# Interface mutations in a nanobody designed against a DUF2249 protein

The target is a DUF2249 domain-containing protein from Campylobacterales.

Target sequence: MGATSPSTCRKDENTLKDIEILKLDVRGLNHPEPLERSVQLMKQLHDTNCMHLHIHRYPQPLLMIAKRHGFRFEALENSKGEWHILFTKNQNLDLKAILQELGDV

Starting nanobody, numbered sequentially along the chain: QVQLVESGGGLVQPGGSLRLSCAASGFTDDDDLNIWVRQAPGKGPEWIAYIFGDEPGFRDDSTKGRFTISRDNAKNTLYLQMTSLKPEDTALYYCARFDFSSFFPFYRGPGTQVTVSS

The two are predicted to dock like this:
């Protein structure tokens, strides 16, 4: 029960591997480019990375695709009404904690 | 080879109705996402309605209540029922289908023209 920090983007205390965050900002892009770019990057996800998506609307079609294809995700709306979403294939990441660290704080 | 072919477009007066169809072939099972998209001259494409499984959705409120998306899996056909048509609905309407595993994940048809004019 060590004092594991909830602010870290690391696996459990038995692993020294850092998690790479791949950032994608698609605000201002016309359909279907936000979905296409998001899917391209999602295909590169594995155990040691995740994708941080910044988008101007809640991307319900993308999230339905992600769920169908085995991706975990968490979403947070900022004070401007924009959305920040983390996607991963890693079953052990605390996405909500990571996303709260990446948000406005 | 996968193929999407739209039909049902045409010239209609304001307040009229049209039913668009999108026949799909070459797909091996139910796919993730089926979409109706429209593109008016000089504008970017606009996703107007989509269906995933049996759950329909709409991108903008401007067509909600006037348009209904549905599909018939036995006929592999996607439908868009449009009512109370307005001149601003004038556009090329095409269907698109998402295939996550494909190198090019979106397939789209050539479209069918809808023109709403007095």
């Amino acid at each position: 029960m060590g004092a594991t920090s909830p602010s870290t983007c690391r696996k459990d205390e038995n692993t020294l591997k850092d998690i790479e965050i791949l950032k994608l900002d698609v605000r201002g892009l016309n359909h279907p480019e936000p979905l296409e770019r998001s899917v391209q990057l999602m295909k590169q996800l594995h155990d040691t990375n995740c994708m941080h998506l910044h988008i101007h609307r809640y991307p319900q079609p993308l999230l339905m695709i992600a769920k169908r294809h085995g991706f975990r995700f968490e979403a947070l709306e900022n004070s401007k009404g924009e959305w920040h979403i983390l996607f991963t294939k890693n079953q052990n990441l605390d996405l909500k904690a990571i996303l709260q660290e990446l948000g406005d704080v | 080879q996968v193929q999407l072919v739209e039909s049902g477009g045409g010239l209609v007066q304001p307040g009229g109705s049209l039913r668009l169809s999108c026949a799909a072939s070459g797909f091996t099972d139910d796919d993730d996402l089926n979409i109706w998209v429209r593109q008016a001259p000089g504008k970017g494409p606009e996703w107007i309605a989509y269906i995933f499984g049996d759950e329909p959705g709409f991108r903008d409120d401007s067509t909600k209540g006037r348009f209904t998306i549905s599909r018939d899996n036995a006929k592999n056909t996607l439908y868009l029922q449009m009512t109370s048509l307005k001149p601003e609905d004038t556009a090329l309407y095409y269907c698109a289908r998402f295939d996550f595993s494909s190198f090019f994940p979106f397939y789209r048809g050539p479209g069918t023209q809808v023109t709403v004019s007095s």

All structures and outcomes here are computed, and none is measured by experiment.

## The loops around target L35, K43 and P61

Scoring of D32→Y/Y50→M against the target places it about level with the running best, the starting design, which is kept. In CDR1, D32 forms a salt bridge with target R68 and a hydrogen bond to target H69, whereas Y32 has no lasting contact. In CDR2, M50 rests on target P61 as the tyrosine does. Neither the charge at 32 nor the ring at 50 therefore seems essential.

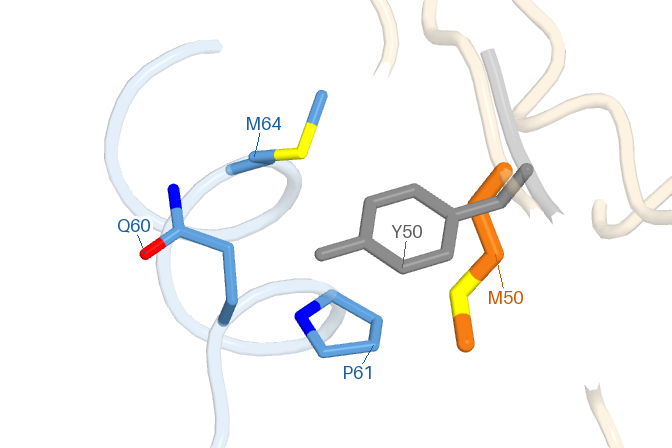
Y50→M beside target Q60, P61 and M64, with the old side chain gray, the new one orange and target residues blue. The close-ups each come from a single predicted structure, whose polar contacts are dashed; some don't hold up in repeat predictions, and the text doesn't count them.

On evaluation, F100→N/F106→R is predicted to bind far more weakly than the running best. Both phenylalanines lie in CDR3, F100 against target V39, K43, H69 and F71, and F106 against target L35 and E36. The mutant cannot be placed reliably, plausibly because polar side chains replace two nonpolar contacts at once.

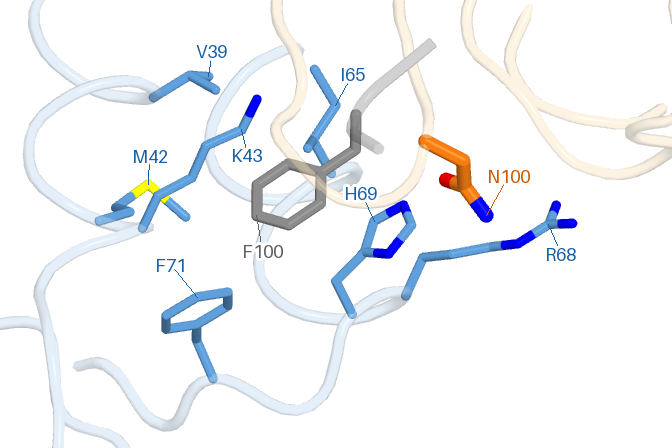
F100→N, overlaid on the earlier design's pose, with target V39, M42, K43, I65, R68, H69 and F71.

By the model's reckoning, S102→E/F106→L is a weaker binder than the running best. S102, in CDR3, is linked to target K43 by a backbone hydrogen bond. Glutamate might complement that lysine, but no dependable binding geometry emerges. Leucine may cover target L35 and E36 less well than F106 does, though either mutation could be responsible.

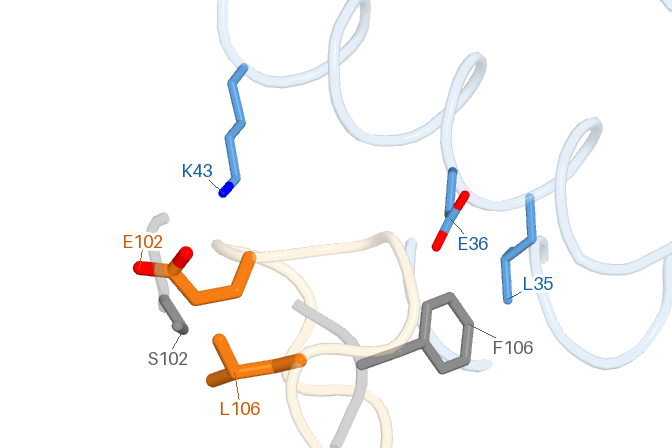
S102→E/F106→L, overlaid on the earlier design's pose, with target L35, E36 and K43.

For D31→T/S102→Y, predicted affinity is diminished versus the running best. D31, in CDR1, only grazes target R68, and the link from S102 to target K43 involves the backbone. The mutant's position is uncertain, and these sparse contacts do not explain the decline.

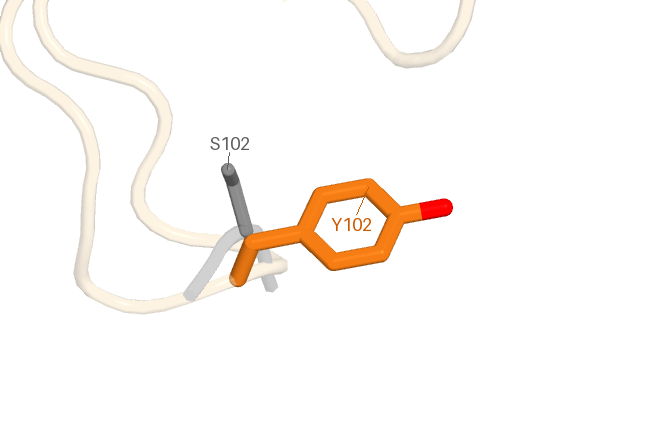
S102→Y, with no target residue near enough to be drawn.

D32→A/Y50→E is a probable large impairment on the target, and it yields no trustworthy docked structure. Since the loss of D32 is tolerated in D32→Y/Y50→M, suspicion falls on E50. A carboxylate is costly to remove from water and would be a poor partner for the nonpolar ring of target P61.

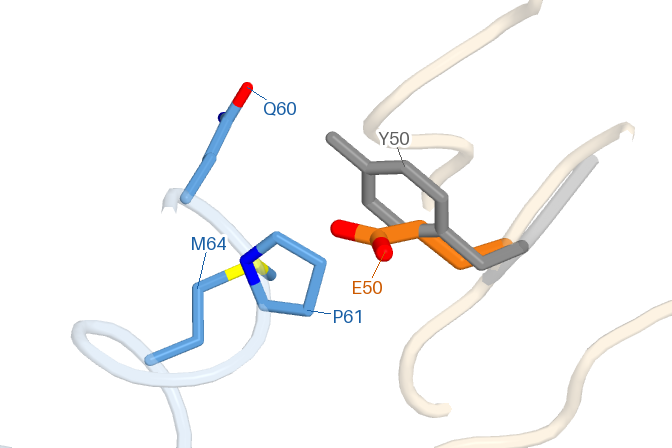
Y50→E, overlaid on the earlier design's pose, with target Q60, P61 and M64.

## CDR3 against target V39 and I65

The computed ranking puts D32→E/F98→L below the running best. E32 preserves the charge that pairs with target R68, while L98 removes a CDR3 ring lying on target V39 and I65. The new contacts are unresolved. Reduced coverage of that nonpolar patch is one possible cause, and a poorer fit of the longer acid is another.

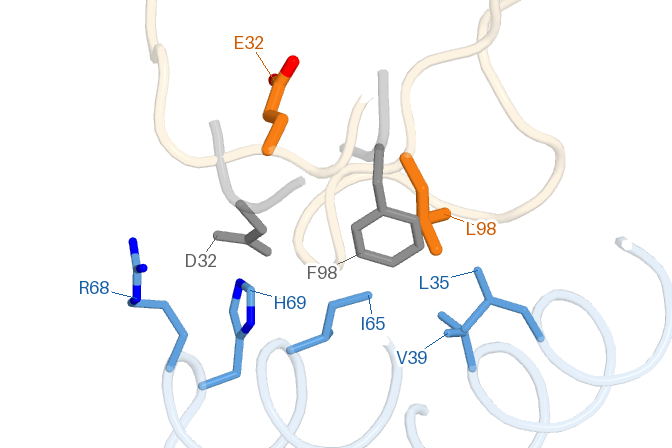
D32→E/F98→L with target L35, V39, I65, R68 and H69.

R59→T/F98→M is expected to bind more weakly than the running best. R59, in CDR2, hydrogen-bonds to target H31 but sits near the like charge of target R57. Threonine removes that repulsion, yet the mutant finds no convincing orientation. Losing the hydrogen bond, or replacing the rigid F98 ring with flexible methionine, may outweigh any relief.

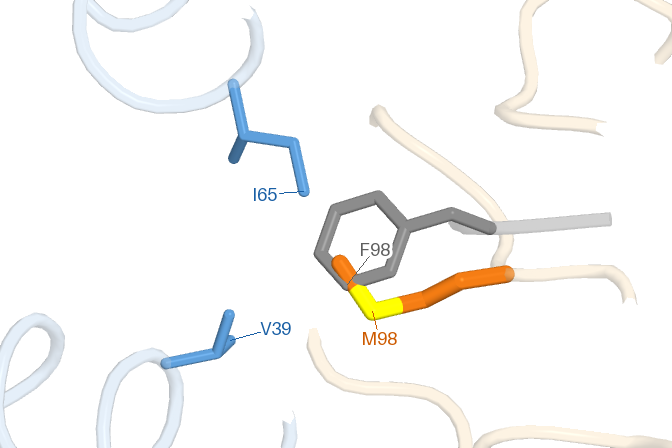
F98→M with target V39 and I65.

The model rates D32→Y/F100→L a weaker binder than the running best and leaves its placement in doubt. Y32 is tolerated alongside M50, which points tentatively to L100. Leucine may fit poorly where the phenylalanine meets target V39, K43, H69 and F71, despite being nonpolar.

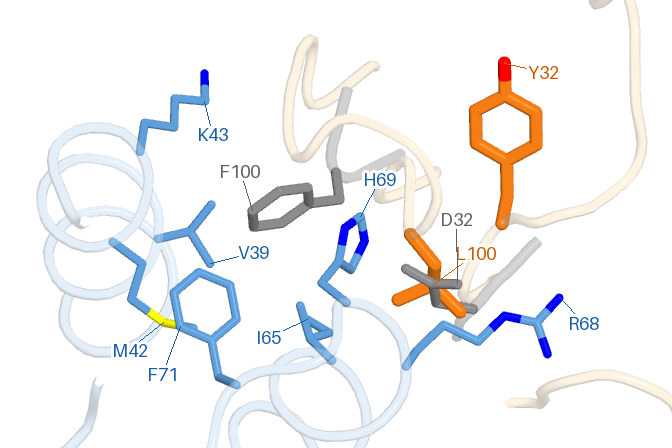
D32→Y/F100→L with target V39, M42, K43, I65, R68, H69 and F71.

With F100→Y/F106→R, computed affinity falls far below that of the running best, and no reliable complex results. Y100 keeps an aromatic ring, unlike the earlier N100, yet the loss is again large. The shared R106 is the likelier cause, perhaps because a charge suits target L35 badly even with the acidic target E36 nearby.

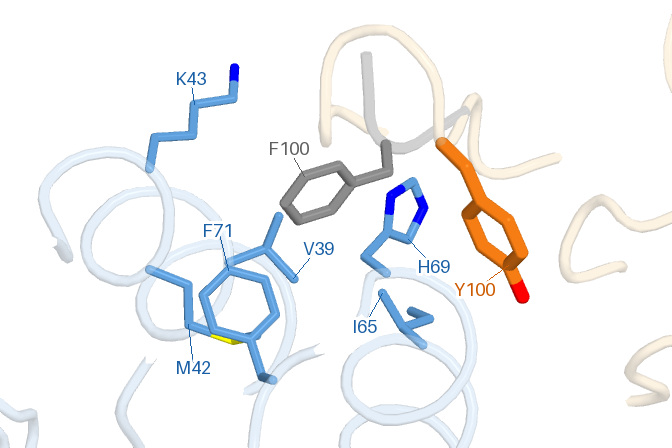
F100→Y with target V39, M42, K43, I65, H69 and F71.

For F98→R/F106→L, the prediction is a severe impairment relative to the running best. The two rings normally cover target V39 and I65, and target L35 and E36, respectively. Although the mutant's geometry is unsettled, a charge facing valine and isoleucine could explain why it fares worse than the mutants carrying L98 or M98.

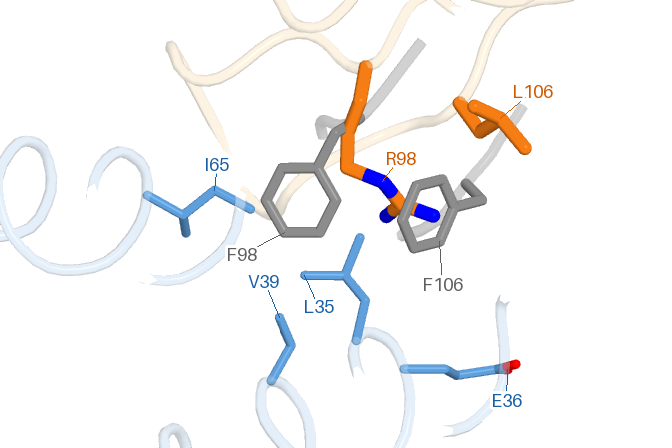
F98→R/F106→L with target L35, E36, V39 and I65.

## The helical surface at target M64, I65 and R68

Scoring places F52→Y/F98→Y below the running best in predicted binding. F52, in CDR2, contacts target M64, I65 and R68, but Y52 keeps only M64. Y98 holds target I65 and loses target V39. Binder F104 picks up that valine, while F100 leaves target F71 and S102 loses its bond to target K43. The added hydroxyls appear to disturb packing well beyond their own positions.

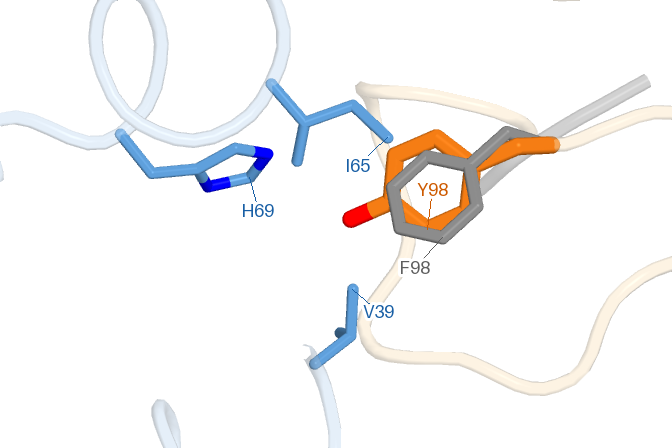
F98→Y with target V39, I65 and H69.

When evaluated, F52→Y/F58→Y is predicted to bind more strongly than the running best, and both mutations are carried forward. Here Y52 retains the packing on target M64, I65 and R68 and adds a hydrogen bond to target H69. Also in CDR2, Y58 brushes target Q60, where F58 has no stable contact, and E55 gains a contact with target M64.

A new polar bond on top of intact packing is a plausible source of the gain, although Y58 may contribute. The result also suggests that Y98 is the liability in the preceding mutant.

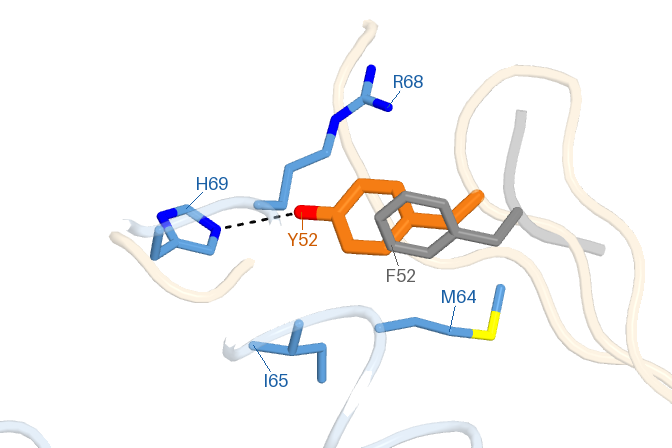
F52→Y with target M64, I65, R68 and H69.

As modelled, L33→W/R59→E is a far weaker binder than the running best. L33, in CDR1, lies against target I65, and R59 remains close to target R57. Reversing that charge looks favorable in principle, but the mutant has no well-defined placement. Tryptophan may be too bulky at 33, though the two effects cannot be separated.

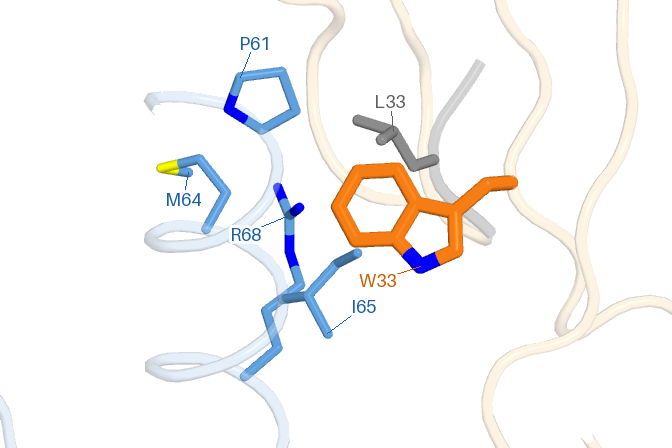
L33→W with target P61, M64, I65 and R68.

## Contacts near target K43 and H69

For F100→V/F103→Y, predicted affinity is improved over the running best, and this pair is also carried forward. V100 keeps the backbone hydrogen bond to target K43 and the contact with target I65, but gives up the ring's packing on target V39, K43, H69 and F71. CDR3 position 103 has no persistent contact before or after.

Elsewhere, binder D31 exchanges a salt bridge with target R68 for a hydrogen bond to target H69, and binder L33 leaves target I65. The smaller valine may let the loops settle differently, but the contacts do not clearly account for the gain.

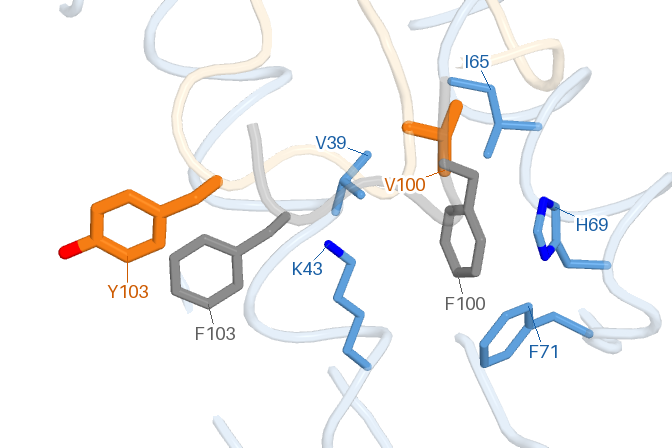
F100→V/F103→Y with target V39, K43, I65, H69 and F71.

Y50→M/Y52→E is a probable large impairment against the new running best. Y50 covers target Q60, P61 and M64, while Y52 covers target M64, I65 and R68 and bonds to target H69. The mutant's contacts cannot be assigned. Because M50 is tolerated earlier, the likelier problem is E52, which puts a charge on a largely nonpolar surface.

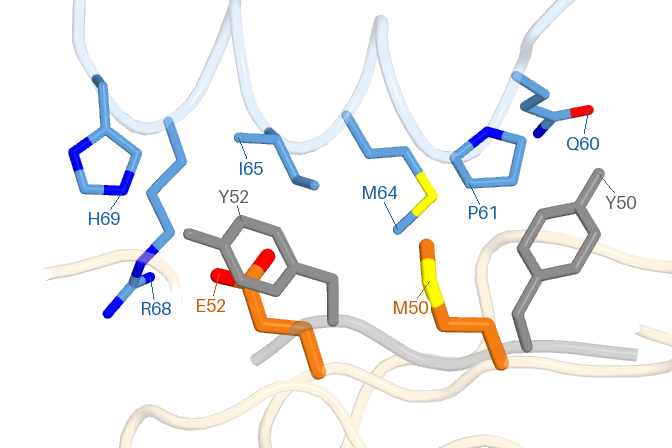
Y50→M/Y52→E with target Q60, P61, M64, I65, R68 and H69.

The calculation ranks V100→L/S102→P below the running best. L100 still touches target I65, but the backbone bond to target K43 passes to P102. Binder Y103 gains a backbone bond to target Q40, and binder F104 meets target L35. Meanwhile, binder F98 loses target V39 and I65 and gains target P32. CDR3 seems to rearrange, and its new contacts may not repay the displacement of F98.

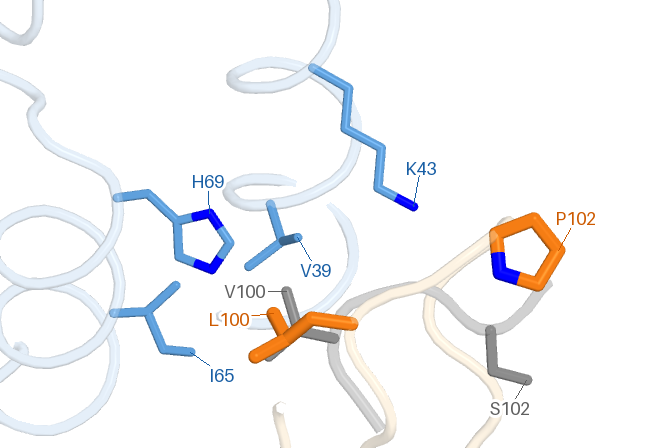
V100→L/S102→P with target V39, K43, I65 and H69.

## The loops along target Q60 to H69

L33→V/G57→Y is predicted to bind much more weakly than the running best. Residue 33 shifts from target P61 to target L35. In CDR2, G57 only skims target Q60 and M64, whereas Y57 lies against both and against target P61. Binder Y50 gains packing and a hydrogen bond with target H31. However, framework W47 loses target P32, and binder F98 loses target L35 and I65, suggesting that the added contacts come at the expense of more valuable ones.

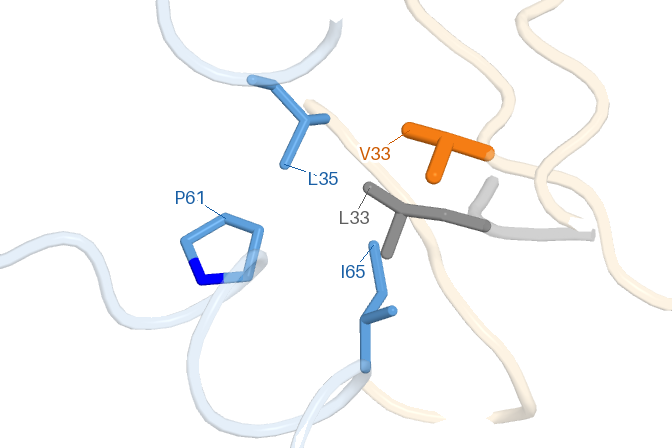
L33→V with target L35, P61 and I65.

By the model's estimate, G57→Q/V100→G is a far weaker binder than the running best, with no credible bound arrangement. G100 lacks the side chain that meets target I65 and may loosen CDR3. Q57 adds bulk near target Q60 and M64, where glycine may be needed for a close approach or for the loop's shape.

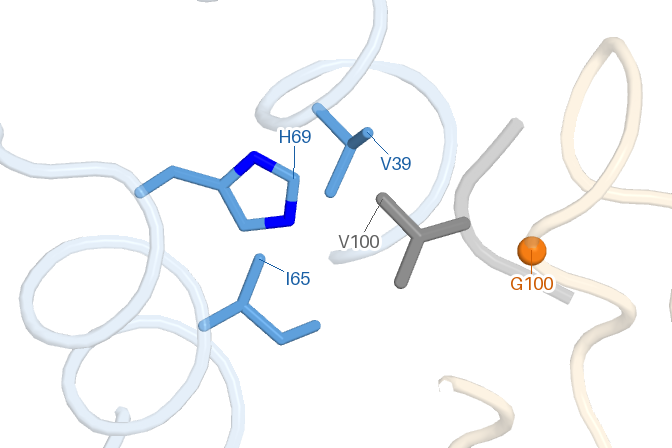
V100→G, overlaid on the earlier design's pose, with target V39, I65 and H69.

With Y52→P/G53→D, expected affinity is greatly diminished versus the running best. Proline lacks the aromatic ring that covers target M64, I65 and R68 and the hydroxyl available to target H69. G53 lightly touches target R68, so aspartate might pair with that arginine, but the mutant's placement is too uncertain to tell. Adding proline and removing its neighboring glycine may also distort CDR2.

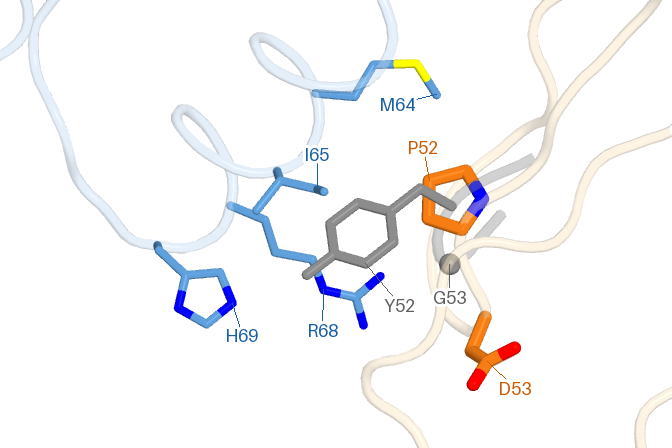
Y52→P/G53→D, overlaid on the earlier design's pose, with target M64, I65, R68 and H69.

## The interface as a whole

The best design carries F52→Y/F58→Y/F100→V/F103→Y. It ranks far above the starting nanobody in predicted binding, and its interface is modelled with moderate confidence.

Final sequence: QVQLVESGGGLVQPGGSLRLSCAASGFTDDDDLNIWVRQAPGKGPEWIAYIYGDEPGYRDDSTKGRFTISRDNAKNTLYLQMTSLKPEDTALYYCARFDVSSYFPFYRGPGTQVTVSS

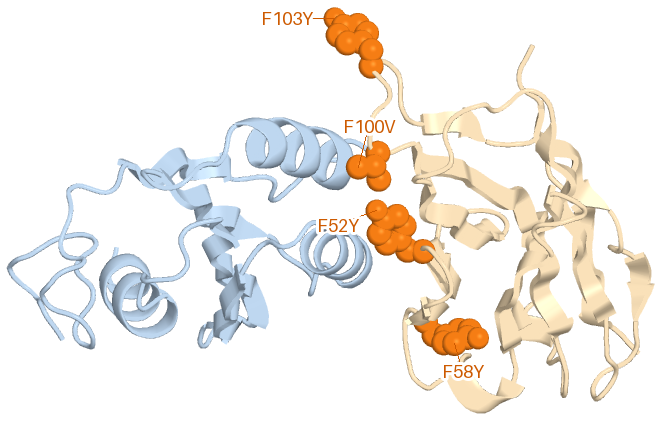
The final complex, with the target pale blue, the binder pale orange and side chains that differ from the start shown as orange spheres.

The predictions favor a binder that covers the target's nonpolar helical surface at L35, V39, P61, M64 and I65, with hydrogen bonds to target K43 and H69. Because every mutant carries two mutations, preferences at single positions remain inferences.

In CDR2, the favored residue at 52 is tyrosine, which combines packing on target M64, I65 and R68 with a bond to target H69. Position 50 suits an uncharged side chain that can cover target P61, namely tyrosine or possibly methionine. Binder E55 adds contact with target M64. Outside this loop, D31 bonds to target H69 and L33 rests on target P61. Framework W47, which is never mutated, spans target H31, P32, L35 and P61.

In CDR3, the predictions favor phenylalanine at 98, against target L35, E36, V39 and I65, and at 106, against target P32, while binder P105 meets target E36. Every mutant that replaces either phenylalanine ranks lower. Position 100 does best with compact valine, seen together with Y103, which keeps the contact with target I65 and the backbone bond to target K43. Mutants with leucine, glycine, asparagine or tyrosine there all fall behind.

The predictions argue against charges at binder positions 50, 52, 98 and 106, and against replacing L33, G53 or G57. They also disfavor new contacts that come with pulling binder F98 off the target's nonpolar patch.